Nanobody substitutions against the AlkB homolog of Caulobacter vibrioides

The starting design is a 119-residue nanobody that sits against a largely hydrophobic patch of strands and loops on the Fe2OG dioxygenase domain of the alpha-ketoglutarate-dependent dioxygenase AlkB homolog from Caulobacter vibrioides. All structures and binding outcomes here come from computation, not measurement.

Target sequence: PPDSCLVNLYRDGARMGLHQDRDEADPRFPVLSISLGDTAVFRIGGVNRKDPTRSLRLASGDVCRLLGPARLAFHGVDRILPGSSSLVPGGGRINLTLRRAR

Starting nanobody: QVQLQESGGGLVQPGGSLRLSCAASGFTLSDYMMYWVRQAPEKGLEWVSTIGISGSETYYKDSVKGRFTVSRDNAKNTLYLQMNSLKPEDAAQYYCARIDLENVGSMYRGQGTQVTVSS

Numbering runs sequentially along each chain and follows no antibody scheme. From the binder's first recognition loop, CDR1, Met33 meets target Leu87, Pro89 and Ile94, and Tyr35 meets target Leu96. In CDR2, Thr50, Ile53, Glu57 and Tyr59 cover target Leu36 and nearby loops. In CDR3, Ile99, Leu101 and Met107 lie against the target's strands, and Glu102 forms a salt bridge with target Arg11. The framework contributes too, with Trp47 against target Ile34 and Val63, and Gln39 and Leu45 at target Asp3.

Every substitution is in the binder. Each mutant is made from, and compared with, the best design so far, called the incumbent.

What does p.Tyr59Thr/p.Val104Pro/p.Ser106Thr do to the starting design?

Result: The mutant is more likely to bind, by the model, and becomes the incumbent. Tyr59 rests against target Leu36, Ser60, Gly61 and Leu87, whereas the smaller threonine only grazes the last three. In CDR3, Pro104 and Thr106 gain light contact around target Cys5. Elsewhere, binder Trp47, Tyr95 and Leu101 gain target Gly61, Pro2 and Val7, respectively. Proline may steady the loop, but no single substitution can be credited.

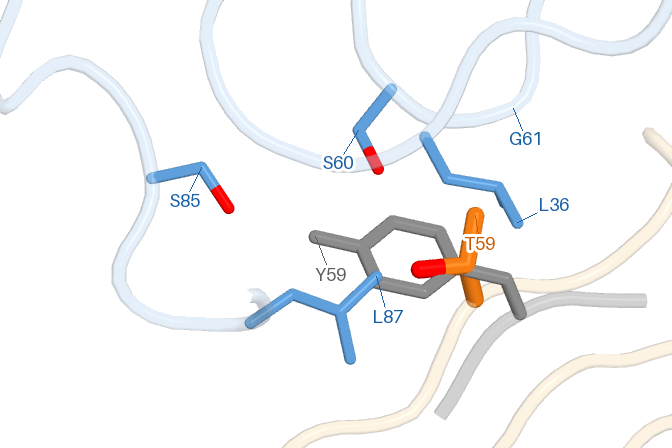
Close-up of p.Tyr59Thr, with the old side chain gray, the new one orange and target residues, including Leu36, Ser60 and Leu87, blue. Each close-up shows one of several predicted models, with close polar atoms joined by dashes; the text follows the consensus of the predictions, so the two can differ.

How does p.Tyr35Gln/p.Ile99Pro/p.Leu101Ile fare?

Result: The model makes binding much less likely and finds no reliable pose. In the incumbent, Tyr35 meets target Leu96 and Leu98, Ile99 meets target Val7 and Leu96, and Leu101 meets target Val7 and Leu9. Polar glutamine and backbone-constraining proline may suit these hydrophobic strands poorly.

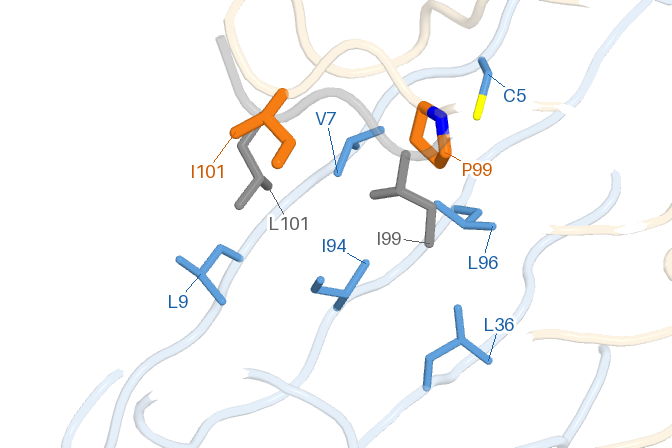
Substitutions p.Leu101Ile/p.Ile99Pro, overlaid on the incumbent's pose near target Val7, Leu9 and Leu96.

What follows from p.Glu57Leu/p.Asp100Gly/p.Thr106Phe?

Result: This mutant is far less likely to bind, by the model, and cannot be placed with confidence. Leucine cannot reproduce a side-chain hydrogen bond like that of Glu57 to target Ser86. In CDR3, Asp100 and Thr106 only brush target Val7 and Cys5, respectively, though added flexibility or bulk there could also matter.

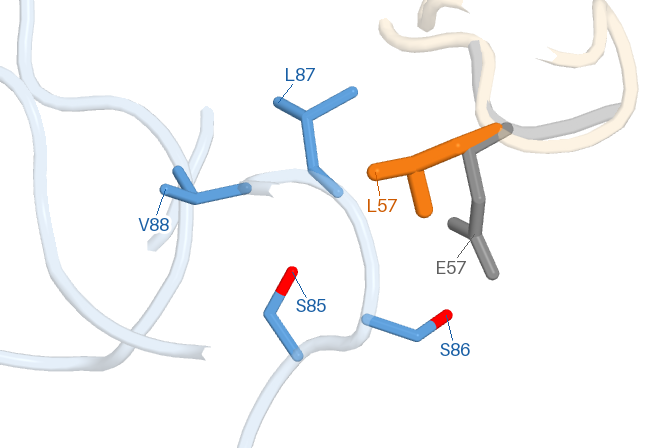
Substitution p.Glu57Leu, overlaid on the incumbent's pose beside target Ser86 and Leu87.

What happens with p.Met33Leu alone?

Result: The modelled likelihood of binding is about the same, so the incumbent stays. Leucine keeps methionine's contact with target Leu87 but gives up target Ile94, which binder Ile99 picks up. Binder Ile53 loses target Pro89. The hydrophobic contacts seem to be redistributed with little net effect.

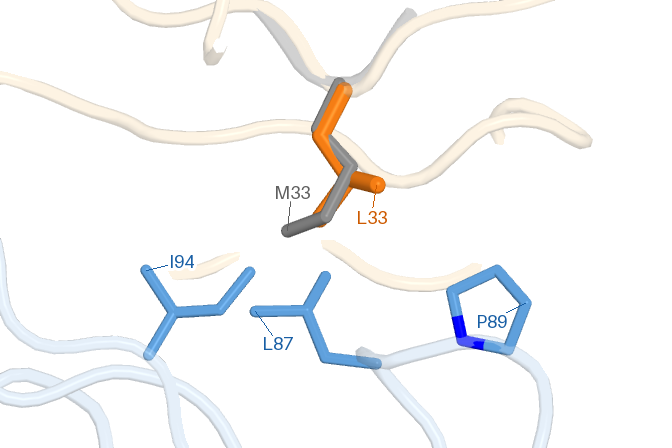
Substitution p.Met33Leu with target Leu87, Pro89 and Ile94.

How does p.Tyr35Ile/p.Ile53Val/p.Glu57Arg compare?

Result: Binding becomes much less likely in the model, with no dependable pose. The mutant shrinks Tyr35, which lies against target Leu96 and Leu98, shortens Ile53 at target Pro89, and reverses the charge beside target Ser86. Any of these could contribute.

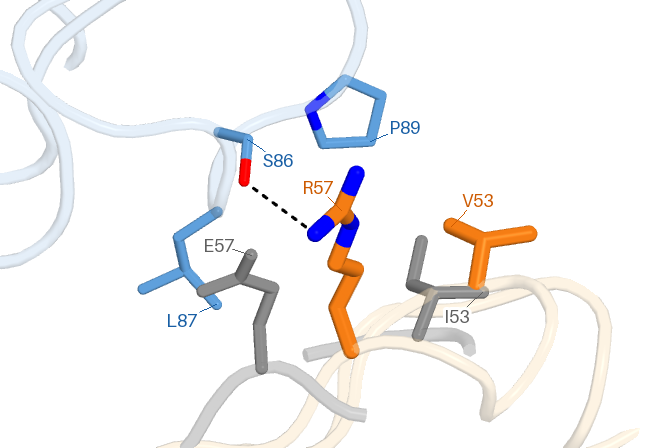
Substitutions p.Glu57Arg/p.Ile53Val with target Ser86, Leu87 and Pro89.

Within CDR3, what is the effect of p.Ile99Val/p.Gly105Ile?

Result: By the model, the pair leaves the nanobody far less likely to bind, and its placement is uncertain. The incumbent's Gly105 makes a backbone-to-backbone hydrogen bond with target Cys5, a close approach that a branched side chain might obstruct. Valine also has less reach than Ile99 toward target Val7 and Leu96.

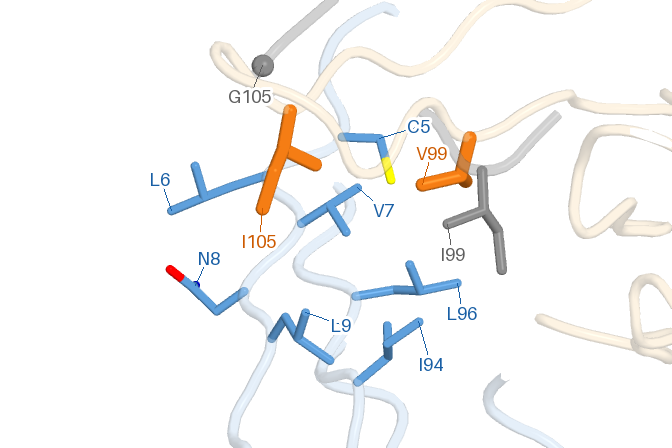
Substitutions p.Gly105Ile/p.Ile99Val, superimposed on the incumbent's pose near target Cys5, Val7 and Leu96.

Where does p.Glu57Tyr/p.Met107Ile rank?

Result: It is much less likely to bind than the incumbent, according to the model, which settles on no pose. Tyrosine puts a large ring where Glu57 meets target Ser86 and Leu87. Isoleucine branches near the backbone, unlike the flexible Met107 lying along target Pro2, Ser4 and Cys5. Their effects cannot be separated.

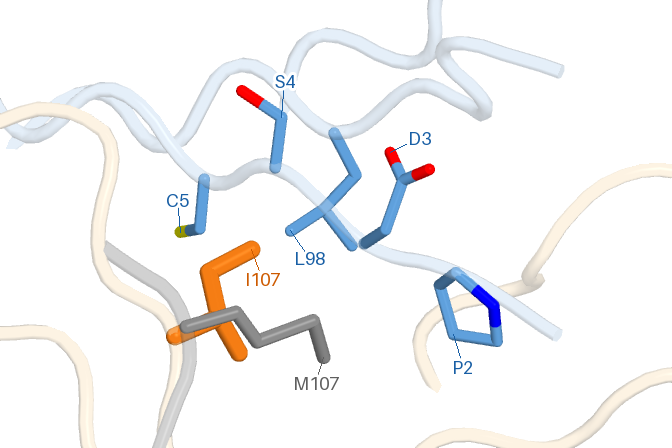
Substitution p.Met107Ile, overlaid on the incumbent's pose near target Pro2, Ser4 and Cys5.

What about p.Glu57Ser/p.Pro104Ala/p.Met107Trp?

Result: The computed chance of binding falls steeply, and no trustworthy pose emerges. Serine may be too short to reach target Ser86, alanine removes proline's constraint near target Val7, and tryptophan may be too bulky for methionine's place beside target Cys5.

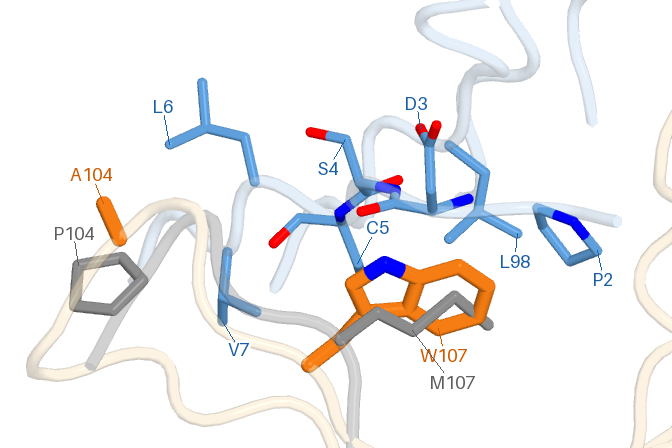
Substitutions p.Met107Trp/p.Pro104Ala, set on the incumbent's pose with target Pro2, Cys5 and Val7.

How does the single CDR1 substitution p.Met33Phe perform?

Result: The model rates it far less likely to bind and cannot place it reliably. Met33 fits against target Leu87 and Ile94. Since leucine is tolerated here and phenylalanine is also hydrophobic, the ring's size or rigidity is the probable difficulty.

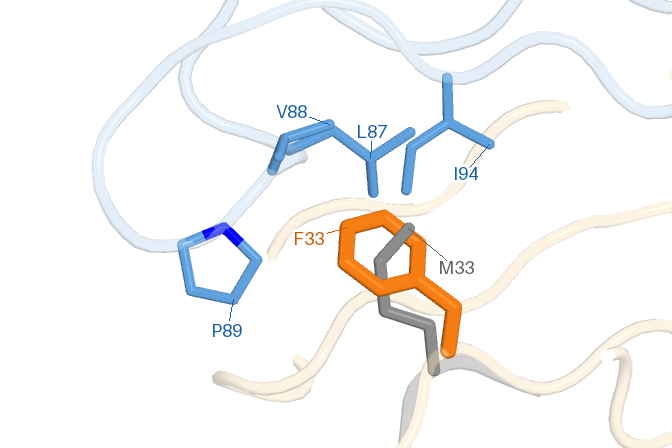
Substitution p.Met33Phe, overlaid on the incumbent's pose beside target Leu87, Pro89 and Ile94.

What comes of p.Thr50Ile/p.Asp100Asn/p.Thr106Leu?

Result: Predicted binding is much less likely, with no convincing pose. Thr50 rests against target Leu36, while Asp100 and Thr106 skim the target strand carrying Cys5 and Val7. Isoleucine beside a leucine looks chemically reasonable, so the contacts do not explain this outcome.

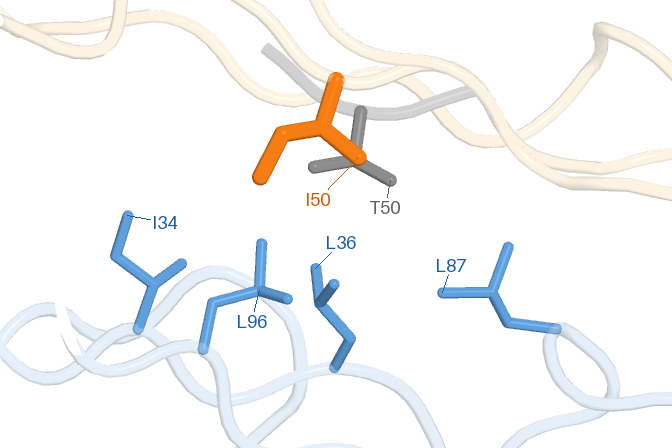
Substitution p.Thr50Ile with target Ile34, Leu36, Leu87 and Leu96.

In CDR2, what does p.Glu57Met/p.Thr59Glu do?

Result: It makes the nanobody far less likely to bind, by the model, and leaves the pose unresolved. Methionine removes the carboxylate beside target Ser86. Glutamate at 59 brings a charge near target Ser60, Gly61 and Leu87, none of which offers a countercharge. Either change could be costly.

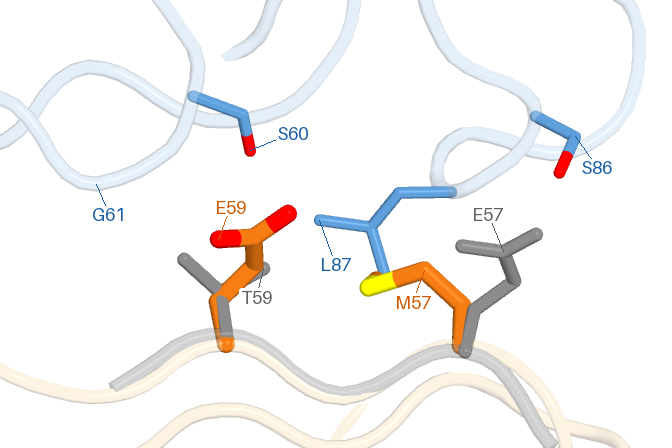
Substitutions p.Glu57Met/p.Thr59Glu, superimposed on the incumbent's pose near target Ser60, Gly61, Ser86 and Leu87.

How does p.Gly52Tyr/p.Glu57Met/p.Pro104Ile turn out?

Result: The model judges binding much less likely and offers no firm placement. Gly52 in CDR2 lies just within reach of target Leu87, perhaps leaving little room for a ring. The mutant also replaces the hydrogen-bonding Glu57 and the proline that skims target Cys5, Leu6 and Val7.

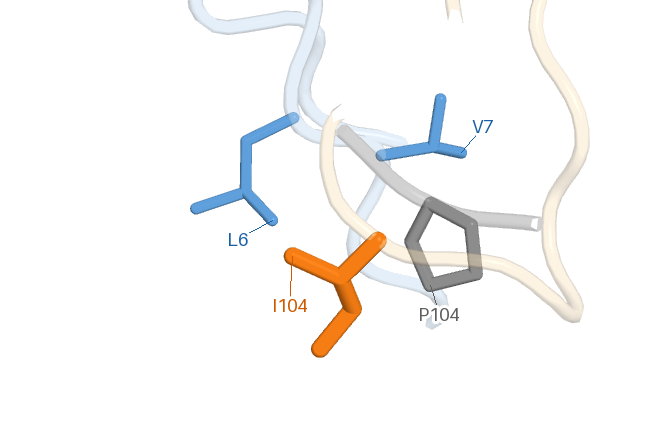
Substitution p.Pro104Ile, overlaid on the incumbent's pose beside target Leu6 and Val7.

What is the outcome of p.Met33Leu/p.Met107Glu?

Result: Binding is more likely, by the model, and both substitutions enter the incumbent. Leu33 keeps target Leu87, and Glu107 keeps target Cys5 while releasing Pro2 and Ser4. The pose shifts: binder Tyr35 gains target Cys5, binder Ile99 gains target Ile94, binder Leu45 trades target Pro2 and Leu98 for Asp3, and binder Tyr95 leaves target Pro2. Because p.Met33Leu alone changes little, the gain probably comes from Glu107 or from the pairing.

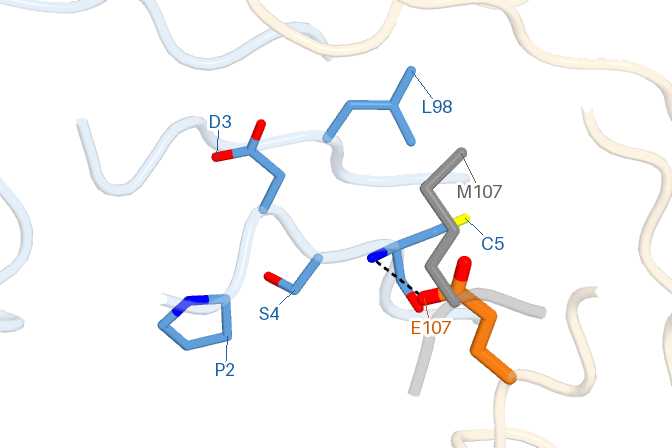
Substitution p.Met107Glu with target Pro2, Asp3, Ser4 and Cys5.

How does the CDR3 mutant p.Leu101Ile/p.Pro104Ala/p.Glu107Gln compare?

Result: The model finds it far less likely to bind. The incumbent's Leu101 nestles among target Leu9, Val88, Pro89 and Ile94, whereas isoleucine only grazes Leu9 and Ile94. Pro104 sits against target Val7 and Leu9, but alanine merely brushes Val7. Gln107 adds a hydrogen bond to the backbone of target Cys5, while binder Tyr35 loses that residue. The thinner hydrophobic contact plausibly outweighs the new bond.

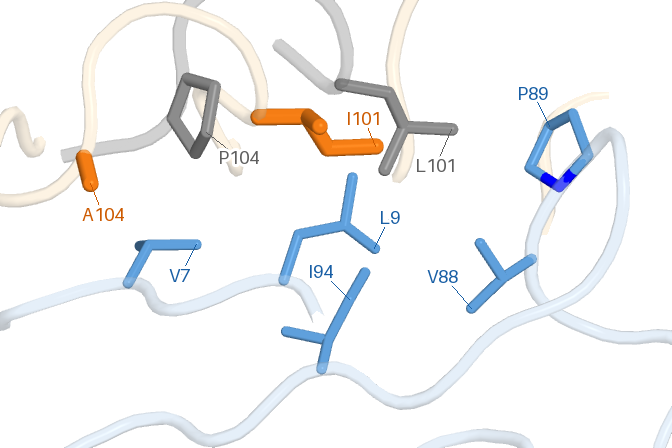
Substitutions p.Leu101Ile/p.Pro104Ala with target Val7, Leu9, Pro89 and Ile94.

What happens with p.Leu33Thr/p.Gly52Phe/p.Glu57Ser?

Result: This combination is much less likely to bind in the model and has no reliable pose. All three original residues border target Leu87, Gly52 only lightly. Shortening two side chains while adding a ring may spoil the fit around that leucine.

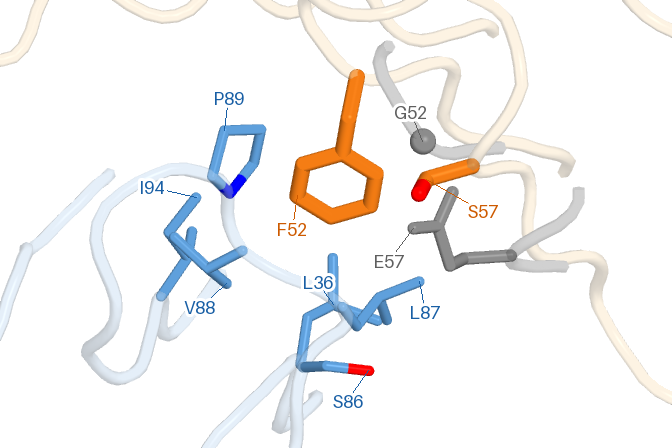
Substitutions p.Gly52Phe/p.Glu57Ser with target Leu36, Ser86 and Leu87.

What does p.Leu33Phe do by itself?

Result: The modelled likelihood of binding drops sharply, and the placement becomes uncertain. Phenylalanine fares as poorly replacing leucine as replacing methionine, which supports the inference that the space beside target Leu87 suits an aliphatic chain better than a ring.

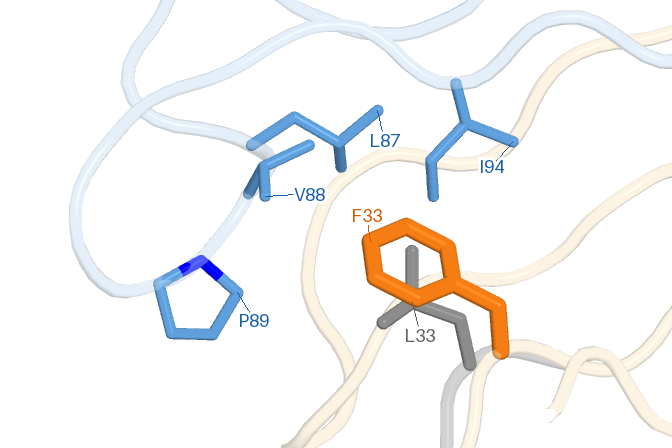
Substitution p.Leu33Phe with target Leu87, Val88, Pro89 and Ile94.

How does p.Gly52Tyr fare in isolation?

Result: It is far less likely to bind, by the model, with no credible pose. Glycine's contact with target Leu87 is slight, so its value probably lies in its small size or backbone freedom. This could also contribute to the outcomes of the earlier mutants with rings at 52.

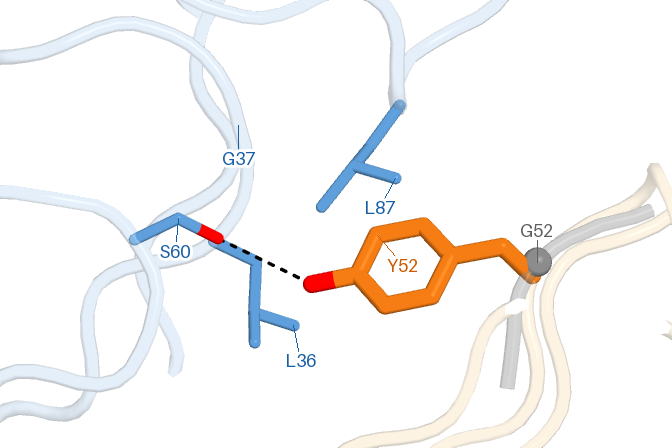
Substitution p.Gly52Tyr with target Leu36, Gly37, Ser60 and Leu87.

What is the effect of p.Glu107Thr?

Result: The model rates this mutant more likely to bind, and it becomes the incumbent. Glu107 lies against target Cys5, whereas threonine hardly reaches it, so added contact does not explain the gain. A short, neutral side chain may be easier to accommodate near the target strand carrying Asp3.

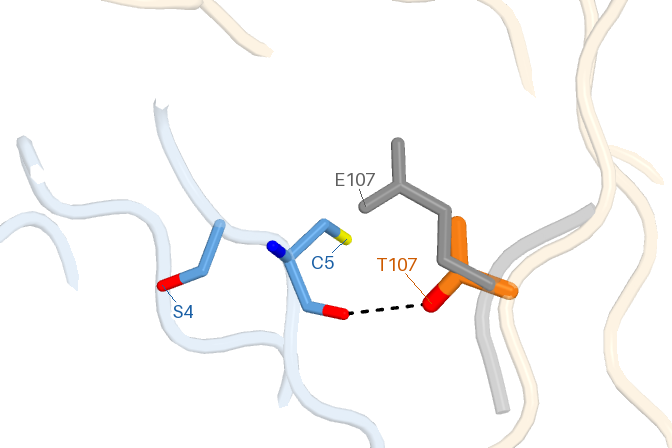
Substitution p.Glu107Thr with target Ser4 and Cys5.

In CDR1, what follows from p.Leu33Tyr/p.Tyr35Val?

Result: Binding is much less likely by the model's estimate, and no pose is dependable. Tyrosine at 33 may crowd target Leu87, as suspected for phenylalanine, while valine probably cannot span target Cys5 and Leu96 as Tyr35 does.

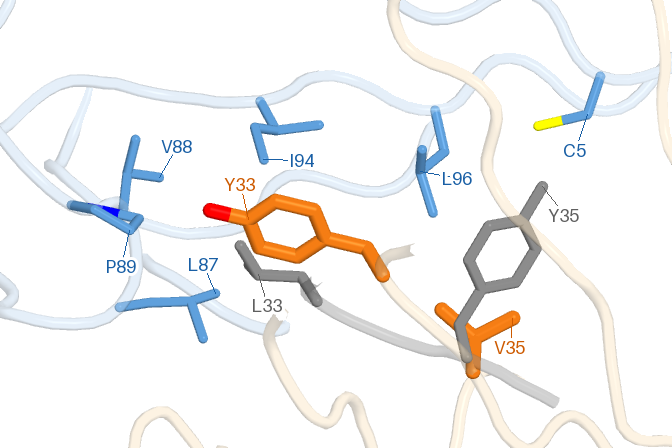
Substitutions p.Leu33Tyr/p.Tyr35Val with target Cys5, Leu87, Ile94 and Leu96.

The best design of the series is p.Met33Leu/p.Tyr59Thr/p.Val104Pro/p.Ser106Thr/p.Met107Thr, written relative to the start. By the model, it is far more likely to bind than the starting nanobody, and its predicted interface carries moderate confidence.

Final nanobody: QVQLQESGGGLVQPGGSLRLSCAASGFTLSDYLMYWVRQAPEKGLEWVSTIGISGSETTYKDSVKGRFTVSRDNAKNTLYLQMNSLKPEDAAQYYCARIDLENPGTTYRGQGTQVTVSS

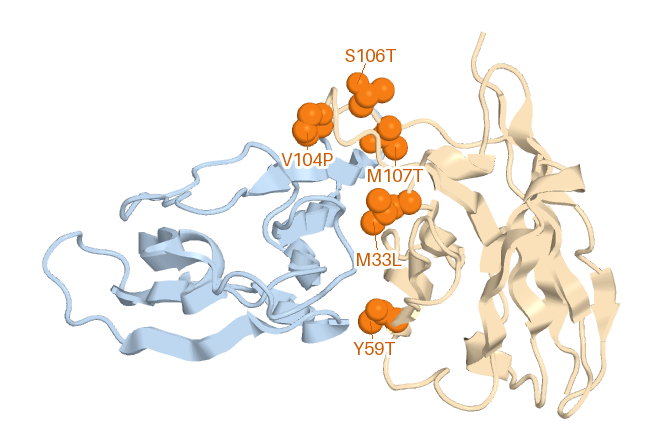
The whole final complex, with the target pale blue, the binder pale orange and the side chains that differ from the start as orange spheres.

Against this target, the predictions favor closely fitted hydrophobic side chains over the strands: binder Tyr35 at target Cys5 and Leu96, Ile99 at target Ile94, Leu101 at target Leu9 and Ile94, and Pro104 at target Val7. Binder Gly105 adds a backbone hydrogen bond, which in the final design goes to target Val7. Binder Trp47 covers target Ile34, Leu36 and Val63, with Thr50 also meeting Leu36, while binder Gln39 and Leu45 engage target Asp3. The framework positions are never varied, so their preferences remain untested.

At the target loop from Ser86 to Pro89, the predictions favor a binder with leucine or methionine at 33, glycine at 52, isoleucine at 53 and a hydrogen-bonding glutamate at 57. They also favor small, polar threonine at 107 and, as part of a group with Pro104, at 59 and 106.

The clearest things to avoid are aromatic rings at binder positions 33 and 52, where single substitutions sharply lower the predicted chance of binding. Replacing binder Tyr35, Glu57, Ile99, Leu101, Pro104 or Gly105 also looks unfavorable, although that evidence comes only from mutants with several substitutions.